# Weighing changes to a minibinder for a bacterial DUF3795 protein

The target is a bacterial DUF3795 domain-containing protein.

Target sequence: MIAYCGINCDECPSYTGTITGDETLLAKMNEAFGNGKTDATDFVCLGCKYDDVKLIATDCARCAIRSCAKAKGKDFCATCDEFETCDTMKPYRGDGTATRDKRNAFLRAKNIRANG

Starting minibinder sequence: NIDNLSEEEVERIMEILVRLYMDLRDYRRRSGSSSSRIARLFTIIFRLMRRFHRLLERIRRRRQ

Modelled complex:
Amino acid sequence: MIAYCGINCDECPSYTGTITGDETLLAKMNEAFGNGKTDATDFVCLGCKYDDVKLIATDCARCAIRSCAKAKGKDFCATCDEFETCDTMKPYRGDGTATRDKRNAFLRAKNIRANG
Amino acid sequence: NIDNLSEEEVERIMEILVRLYMDLRDYRRRSGSSSSRIARLFTIIFRLMRRFHRLLERIRRRRQ
């Protein structure tokens, strides 16, 4: 399953921890990406393509990429005409500030666009 | 029979389990109640999710 932004859910610890029932993996996600008000249960996720926000992680429910793609009726940001230039995907483009996971998601999205 | 479930039926069961998990989390947060009974319920829900995930993987392998 590929997220709106190009992240592969099979490689995401929130998704894999949820479907395998690995509470330790979800706790590690909270340690890495959470804040003082979150806990491991905020990282339970079946993938951001679900409309029902009860089925996805707290941060996915608030994700600007997801919101934009859904509003435009796009299955992926890669199919948007503004994909290469928009501010929403800026944190994922590799300009030296993007994390490896975000950069890989952007490259995967570019491959979807090229093959589409 | 569990072996007769379709891929779509197993996916729907997974959705139900996650919704129950989230409702239980919201109940715990509102009530501030005892963690031991609630912790057991979380464990049961995750165990069921593991079982149905393994079934889903078997169904998908058969369709390759």

All structures and binding effects here are computed rather than measured, so they may be mistaken.

## 1. E15D

True or false: E15D is predicted to strengthen binding to the target.

Prediction: False; modelled binding gets weaker. In the parent sequence, the best design so far, Glu15 on the binder's first helix hydrogen-bonds to target Tyr50 and rests against Tyr50 and Leu55. Aspartate keeps the charge but is one carbon shorter, so it may fail to reach this patch. The candidate has no reliable placement on the target to confirm that, and Glu15 stays.

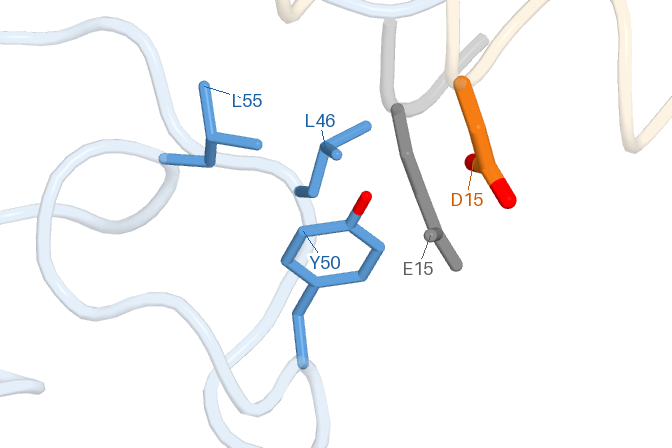
E15D near target Leu46, Tyr50 and Leu55, with the old side chain in gray, the new one in orange and target residues in blue. These views use one predicted model apiece and draw its polar contacts as dashes; only those that persist from model to model count as bonds in the text.

## 2. R28S and M49F

True or false: R28S with M49F would boost the binder's predicted affinity.

Prediction: False; computed affinity goes down. Binder Arg28, on the first helix, forms a salt bridge with target Asp39, while Met49, on the second, lies against target Thr18. Serine gives up the charge, and phenylalanine replaces a flexible chain with a rigid ring. Either could be responsible, since the new contacts are uncertain. Neither is kept.

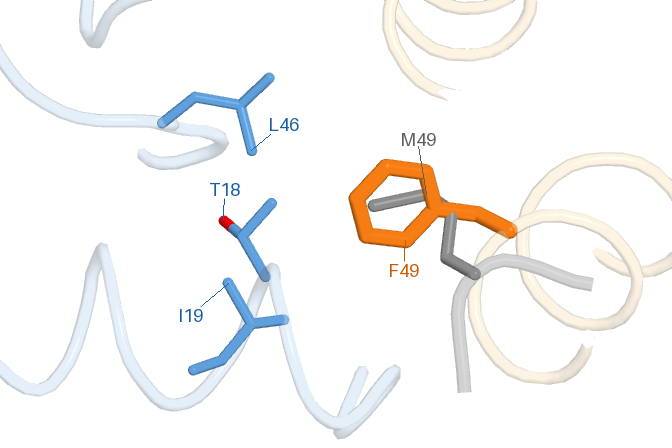
M49F beside target Thr18, Ile19 and Leu46.

## 3. E15Q

Does the E15Q candidate gain or lose predicted affinity?

Prediction: Neither; modelled affinity is about the same. Binder Gln15 loses the hydrogen bond to target Tyr50 but still sits against Tyr50 and Leu55. Glutamine has glutamate's length without its charge, so the contrast with aspartate suggests that reach matters more than charge here. The parent sequence keeps Glu15.

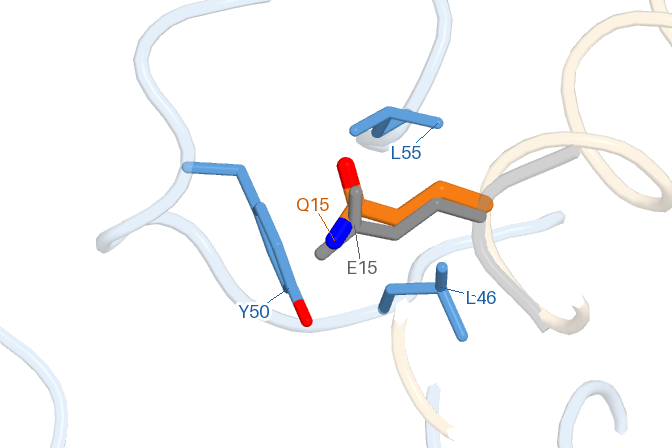
E15Q with target Leu46, Tyr50 and Leu55.

## 4. M14F and H53L

Do M14F and H53L together leave modelled binding intact?

Prediction: No, they are expected to impair it. Binder Met14, on the first helix, only grazes target Ile19 and Leu46, and His53, on the second, leans on target Ile19. Hydrophobic replacements might seem suited to such neighbours, yet the candidate finds no dependable binding position. The contacts do not say why, and both changes are dropped.

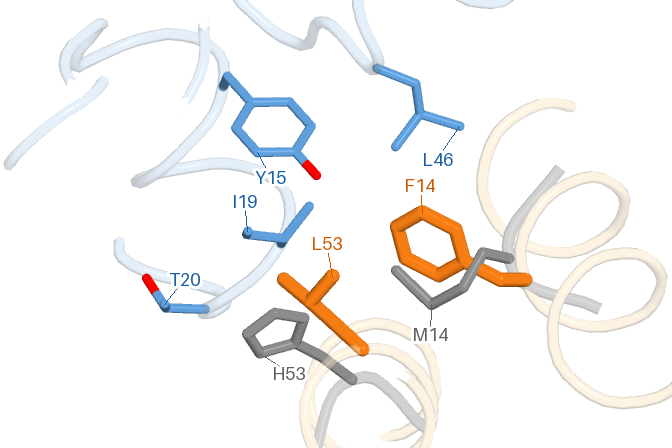
M14F and H53L laid onto the parent's pose, near target Tyr15, Ile19, Thr20 and Leu46.

## 5. F46A

Should F46A go into the affinity-maturation round?

Prediction: Optional; computed binding seems unaffected. Phe46, on the binder's second helix, touches target Gly21, Glu23 and Leu26. Alanine reaches only Gly21, but binder Tyr21 gains a hydrogen bond to target Glu23, which may offset the lost packing. The aromatic ring appears dispensable, though without a gain the parent sequence stays as it is.

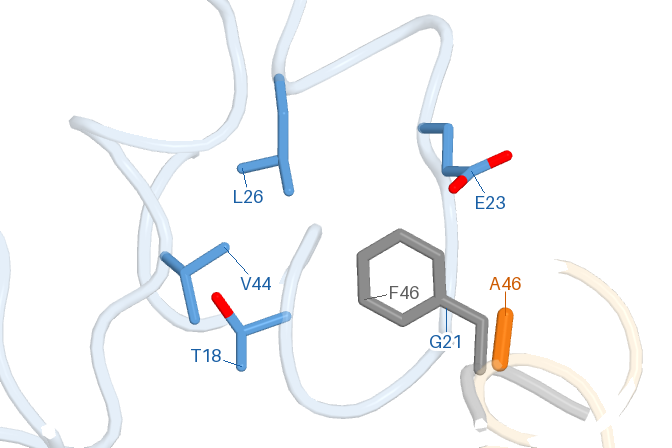
F46A among target Thr18, Gly21, Glu23, Leu26 and Val44.

## 6. M22E and T43R

True or false: M22E with T43R strengthens modelled binding.

Prediction: False; binding is predicted to be far weaker. Binder Met22, on the first helix, lies against target Val44 and Lys54, while Thr43, on the second, just brushes target Glu23. The new charges look complementary to Lys54 and Glu23, but no trustworthy complex emerges. A carboxylate beside hydrophobic Val44 may be costly, although the two effects cannot be separated. Neither change is kept.

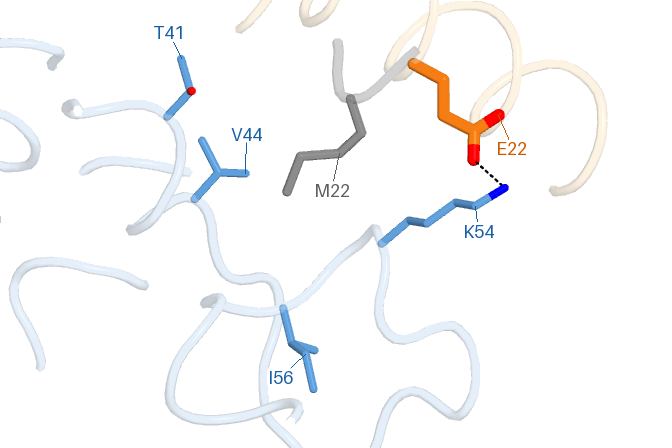
M22E near target Thr41, Val44, Lys54 and Ile56.

## 7. R29I

True or false: R29I would raise the binder's computed affinity.

Prediction: False; predicted affinity falls sharply. Arg29, on the binder's first helix, forms salt bridges with target Asp39 and Asp42. Isoleucine is short, branched and uncharged, and the candidate cannot be placed with confidence. This lone change suggests that a long, positive side chain at the acidic patch helps anchor the binder. Arg29 stays.

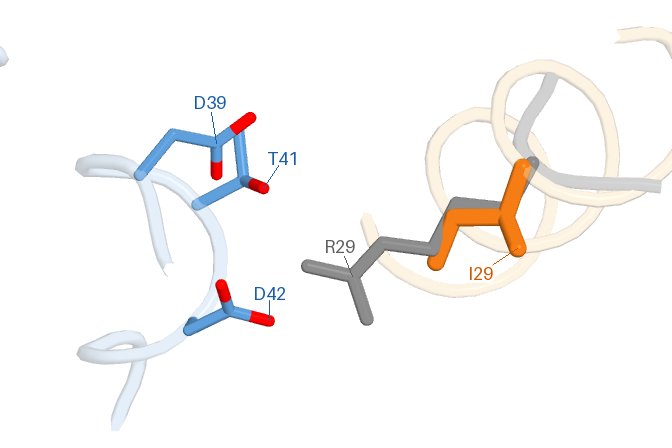
R29I facing target Asp39, Thr41 and Asp42.

## 8. M49Y and R50L

Does the candidate with M49Y and R50L gain or lose modelled affinity?

Prediction: It is expected to lose a great deal. On the binder's second helix, Met49 meets target Thr18, while Arg50 rests on target Thr20 and hydrogen-bonds to the backbone of target Gly21. A leucine side chain cannot make that bond, and tyrosine may be too bulky. With the bound arrangement uncertain, neither can be singled out, and both are dropped.

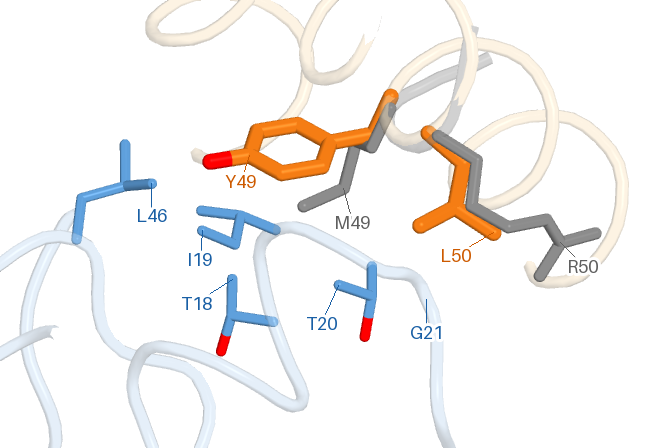
R50L and M49Y laid onto the parent's pose, beside target Thr18, Ile19, Thr20 and Gly21.

## 9. R19L

Does R19L leave predicted binding intact?

Prediction: Yes, modelled binding is essentially untouched. Arg19, on the binder's first helix, makes a salt bridge with target Asp52 and contacts target Leu55. Leucine loses the bridge but settles against target Lys54 and Leu55, so nonpolar contact may compensate. The parent sequence retains Arg19.

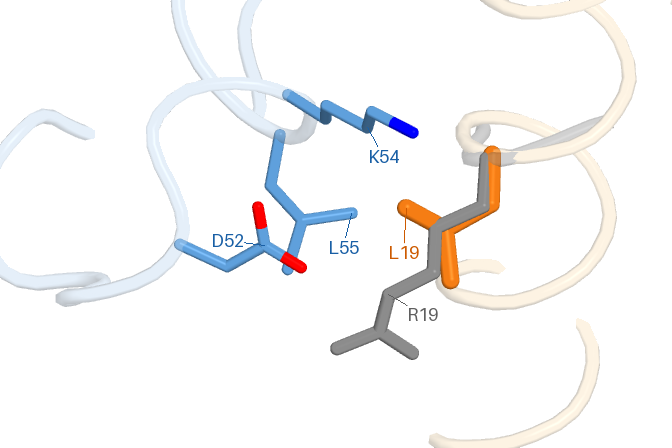
R19L beside target Asp52, Lys54 and Leu55.

## 10. L20E and M22H

Should L20E and M22H go into the affinity-maturation round?

Prediction: Yes; together they are predicted to boost binding. Both sit on the binder's first helix, where position 20 has no lasting target contact before or after. His22 keeps methionine's contact with target Lys54 but loses target Val44. Elsewhere, binder Arg25 gains a hydrogen bond to target Thr58, and binder Phe42 meets target Thr41.

The binder may be seating itself more favorably, though neither change can take the credit alone. Both enter the parent sequence.

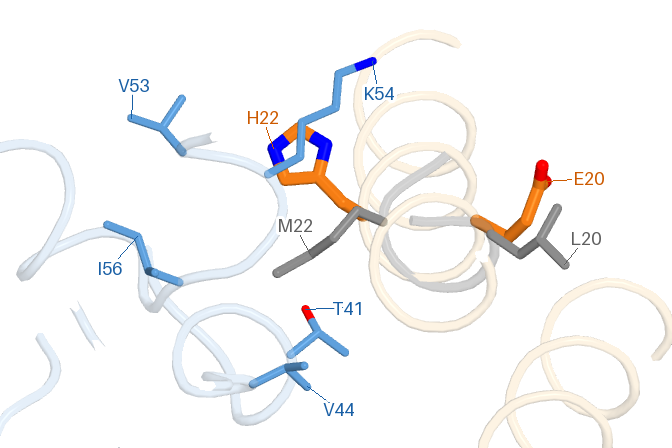
M22H and L20E with target Thr41, Val44, Val53, Lys54 and Ile56.

## 11. R29S and F42Y

True or false: R29S with F42Y is expected to strengthen binding.

Prediction: False; computed binding weakens. Binder Ser29 loses the salt bridges to target Asp39 and Asp42 and finds no stable substitute. On the second helix, Tyr42 only skims target Thr41, where Phe42 makes firmer contact. The lost bridges are a plausible cause given R29I, but the added hydroxyl may contribute. Neither change carries forward.

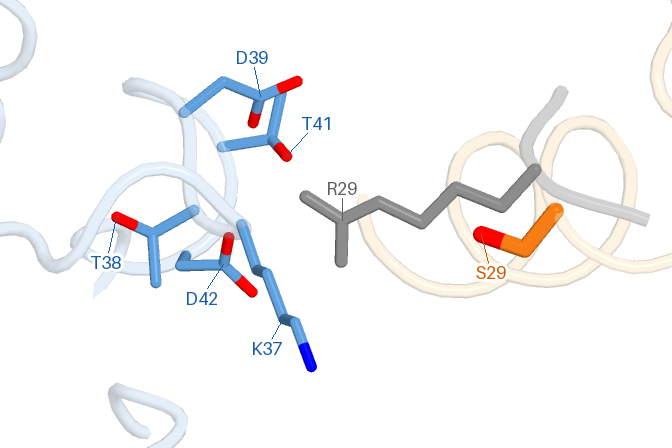
R29S near target Lys37, Thr38, Asp39, Thr41 and Asp42.

## 12. R29I and H53L

True or false: R29I with H53L would boost modelled affinity.

Prediction: False; predicted affinity drops steeply. The binder gives up the arginine that pairs with target Asp39 and Asp42, along with the histidine against target Ile19, and its placement becomes unreliable. R29I alone is very damaging in the earlier parent sequence, so this says little about Leu53. Both changes are discarded.

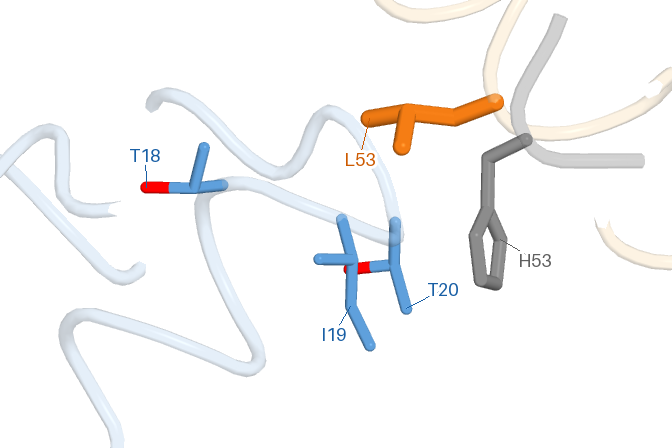
H53L next to target Thr18, Ile19 and Thr20.

## 13. R19A and R28A

Does the candidate with R19A and R28A gain or lose computed affinity?

Prediction: It is predicted to lose affinity. Binder Ala19 gives up the salt bridge to target Asp52 and scarcely reaches target Lys54 and Leu55. Binder Ala28 loses the bridge to target Asp39, and the hydrogen bond from binder Arg25 to target Thr58 also disappears.

Unlike leucine at position 19, alanine offers little packing in return, though the loss could equally stem from position 28. Both arginines stay.

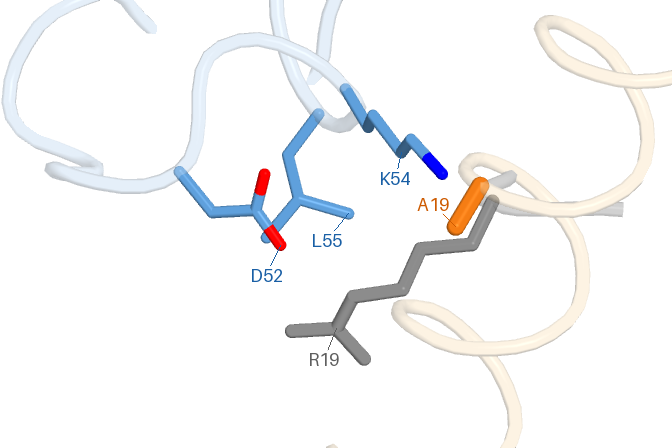
R19A with target Asp52, Lys54 and Leu55.

## 14. E15Y

Does E15Y leave computed binding intact?

Prediction: No, it impairs modelled binding. Binder Tyr15 still touches and hydrogen-bonds to target Tyr50, while trading target Leu55 for Leu46. Binder Arg19 gains contact with target Lys54, and binder His22 now touches target Val44 and hydrogen-bonds to its backbone. These added contacts do not explain the decline; the ring may simply fit less well than a slender chain. Glu15 stays.

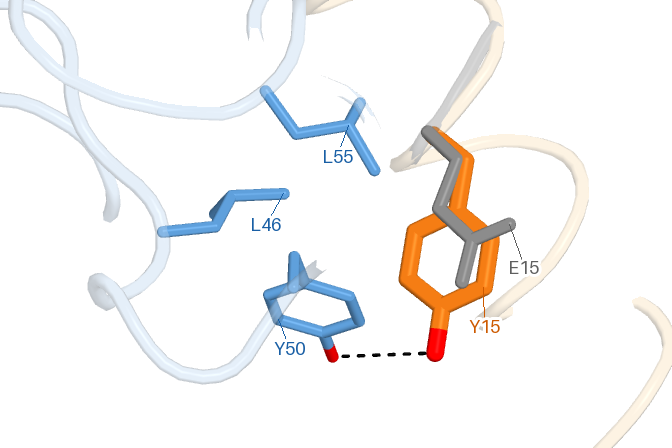
E15Y beside target Leu46, Tyr50 and Leu55.

## 15. E15D and F42Y

Should E15D and F42Y go into the affinity-maturation round?

Prediction: No; they are expected to undermine binding severely. The changes shorten the binder side chain that meets target Tyr50 and Leu55 and add a hydroxyl to the ring against target Thr41. No convincing bound arrangement results. E15D is already unfavorable alone, and Tyr42 may add to the harm, but the parent sequence differs between those candidates. Neither is kept.

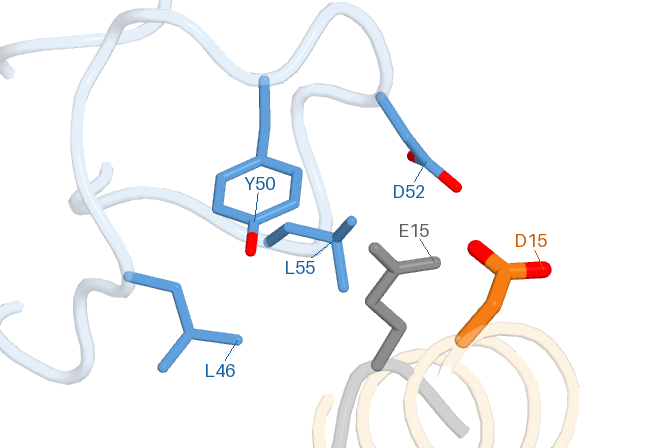
E15D near target Leu46, Tyr50, Asp52 and Leu55.

## 16. A39E and F46L

True or false: A39E with F46L strengthens predicted binding.

Prediction: True, modelled binding improves. Both lie on the binder's second helix, where neither Ala39 nor Glu39 holds a target contact. Binder Phe46 touches target Gly21, Glu23, Leu26 and Val44, whereas Leu46 keeps only Gly21. Leucine may fit more comfortably, or glutamate may help balance this arginine-rich helix; the pair cannot distinguish these ideas. Both join the parent sequence.

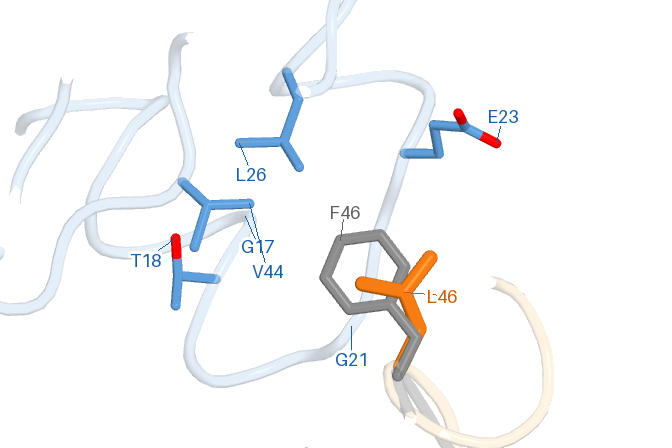
F46L among target Gly21, Glu23, Leu26 and Val44.

## 17. L46F

True or false: L46F would increase the binder's predicted affinity.

Prediction: False; computed affinity goes down. The restored ring reaches target Glu23 and Leu26 as well as Gly21, and binder Arg19 and Arg25 gain packing against target Lys54 and Asp42, respectively. Contacts therefore do not account for the loss.

Because binder Glu39 remains, this candidate isolates position 46 and favors leucine in this background. Together with the neutral F46A, it suggests that aromatic bulk brings no net benefit here. Leu46 stays.

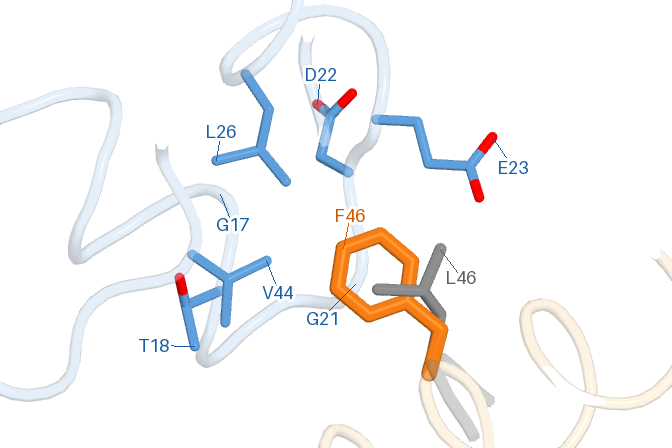
L46F with target Gly21, Glu23, Leu26 and Val44.

## 18. M14Q

Does the M14Q candidate gain or lose predicted affinity?

Prediction: It gains modelled affinity. Like methionine, binder Gln14 makes only glancing contact with target Ile19 and Leu46, so the contacts offer no explanation. A polar amide may suit this edge of the interface better than a hydrophobic side chain. The change is kept.

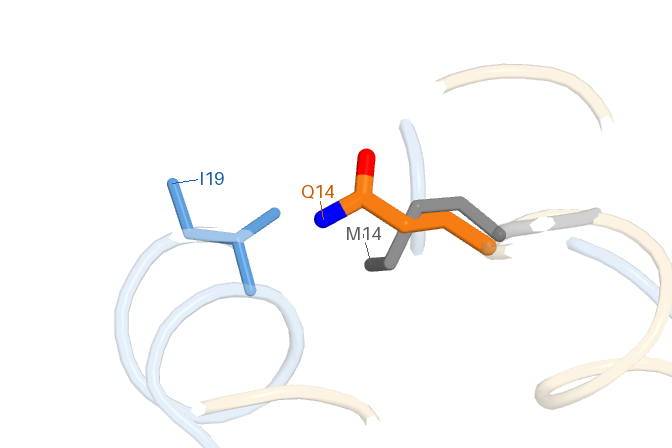
M14Q beside target Ile19.

## What this target wants from a binder

The best design overall carries M14Q, L20E, M22H, A39E and F46L. It is predicted to bind far better than the starting design, with a confidently modelled interface.

Final sequence: NIDNLSEEEVERIQEILVREYHDLRDYRRRSGSSSSRIERLFTIILRLMRRFHRLLERIRRRRQ

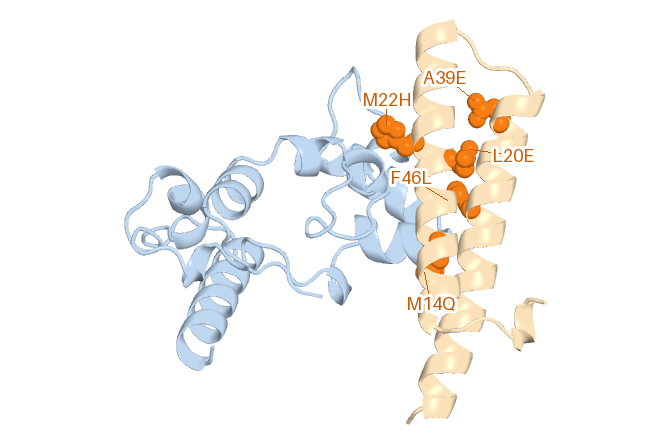
The whole final complex, with the target in pale blue, the binder in pale orange and side chains that differ from the start as orange spheres.

On the binder's first helix, the predictions favor long, positive side chains facing target Asp39 and Asp42. Arg25, Arg28 and Arg29 supply them, with the clearest evidence for Arg29. Binder position 15 suits glutamate or glutamine against target Tyr50 and Leu55, and position 19 accepts arginine or leucine. Binder His22 and Asp23 meet target Lys54, while binder Val18 and Tyr21 pack around target Val44, although positions 18, 21, 23 and 25 are never varied.

On the second helix, the predictions favor Leu46 over phenylalanine beside target Gly21 and Glu23. Binder Phe42 rests on target Thr41, and binder Met49, Arg50 and His53 cover the target stretch from Thr18 to Gly21. Replacements for these four appear only in pairs, all unfavorable, so their individual needs remain uncertain. At or beyond the interface edge, polar Gln14 is favored, while Glu20 and Glu39 arrive only with partner changes.

The predictions argue against replacing Arg29 with a short, uncharged residue, putting aspartate or tyrosine at position 15, or combining M22E with T43R. They also caution against judging by contacts alone, since Tyr15 and the restored Phe46 both add contacts while weakening modelled binding.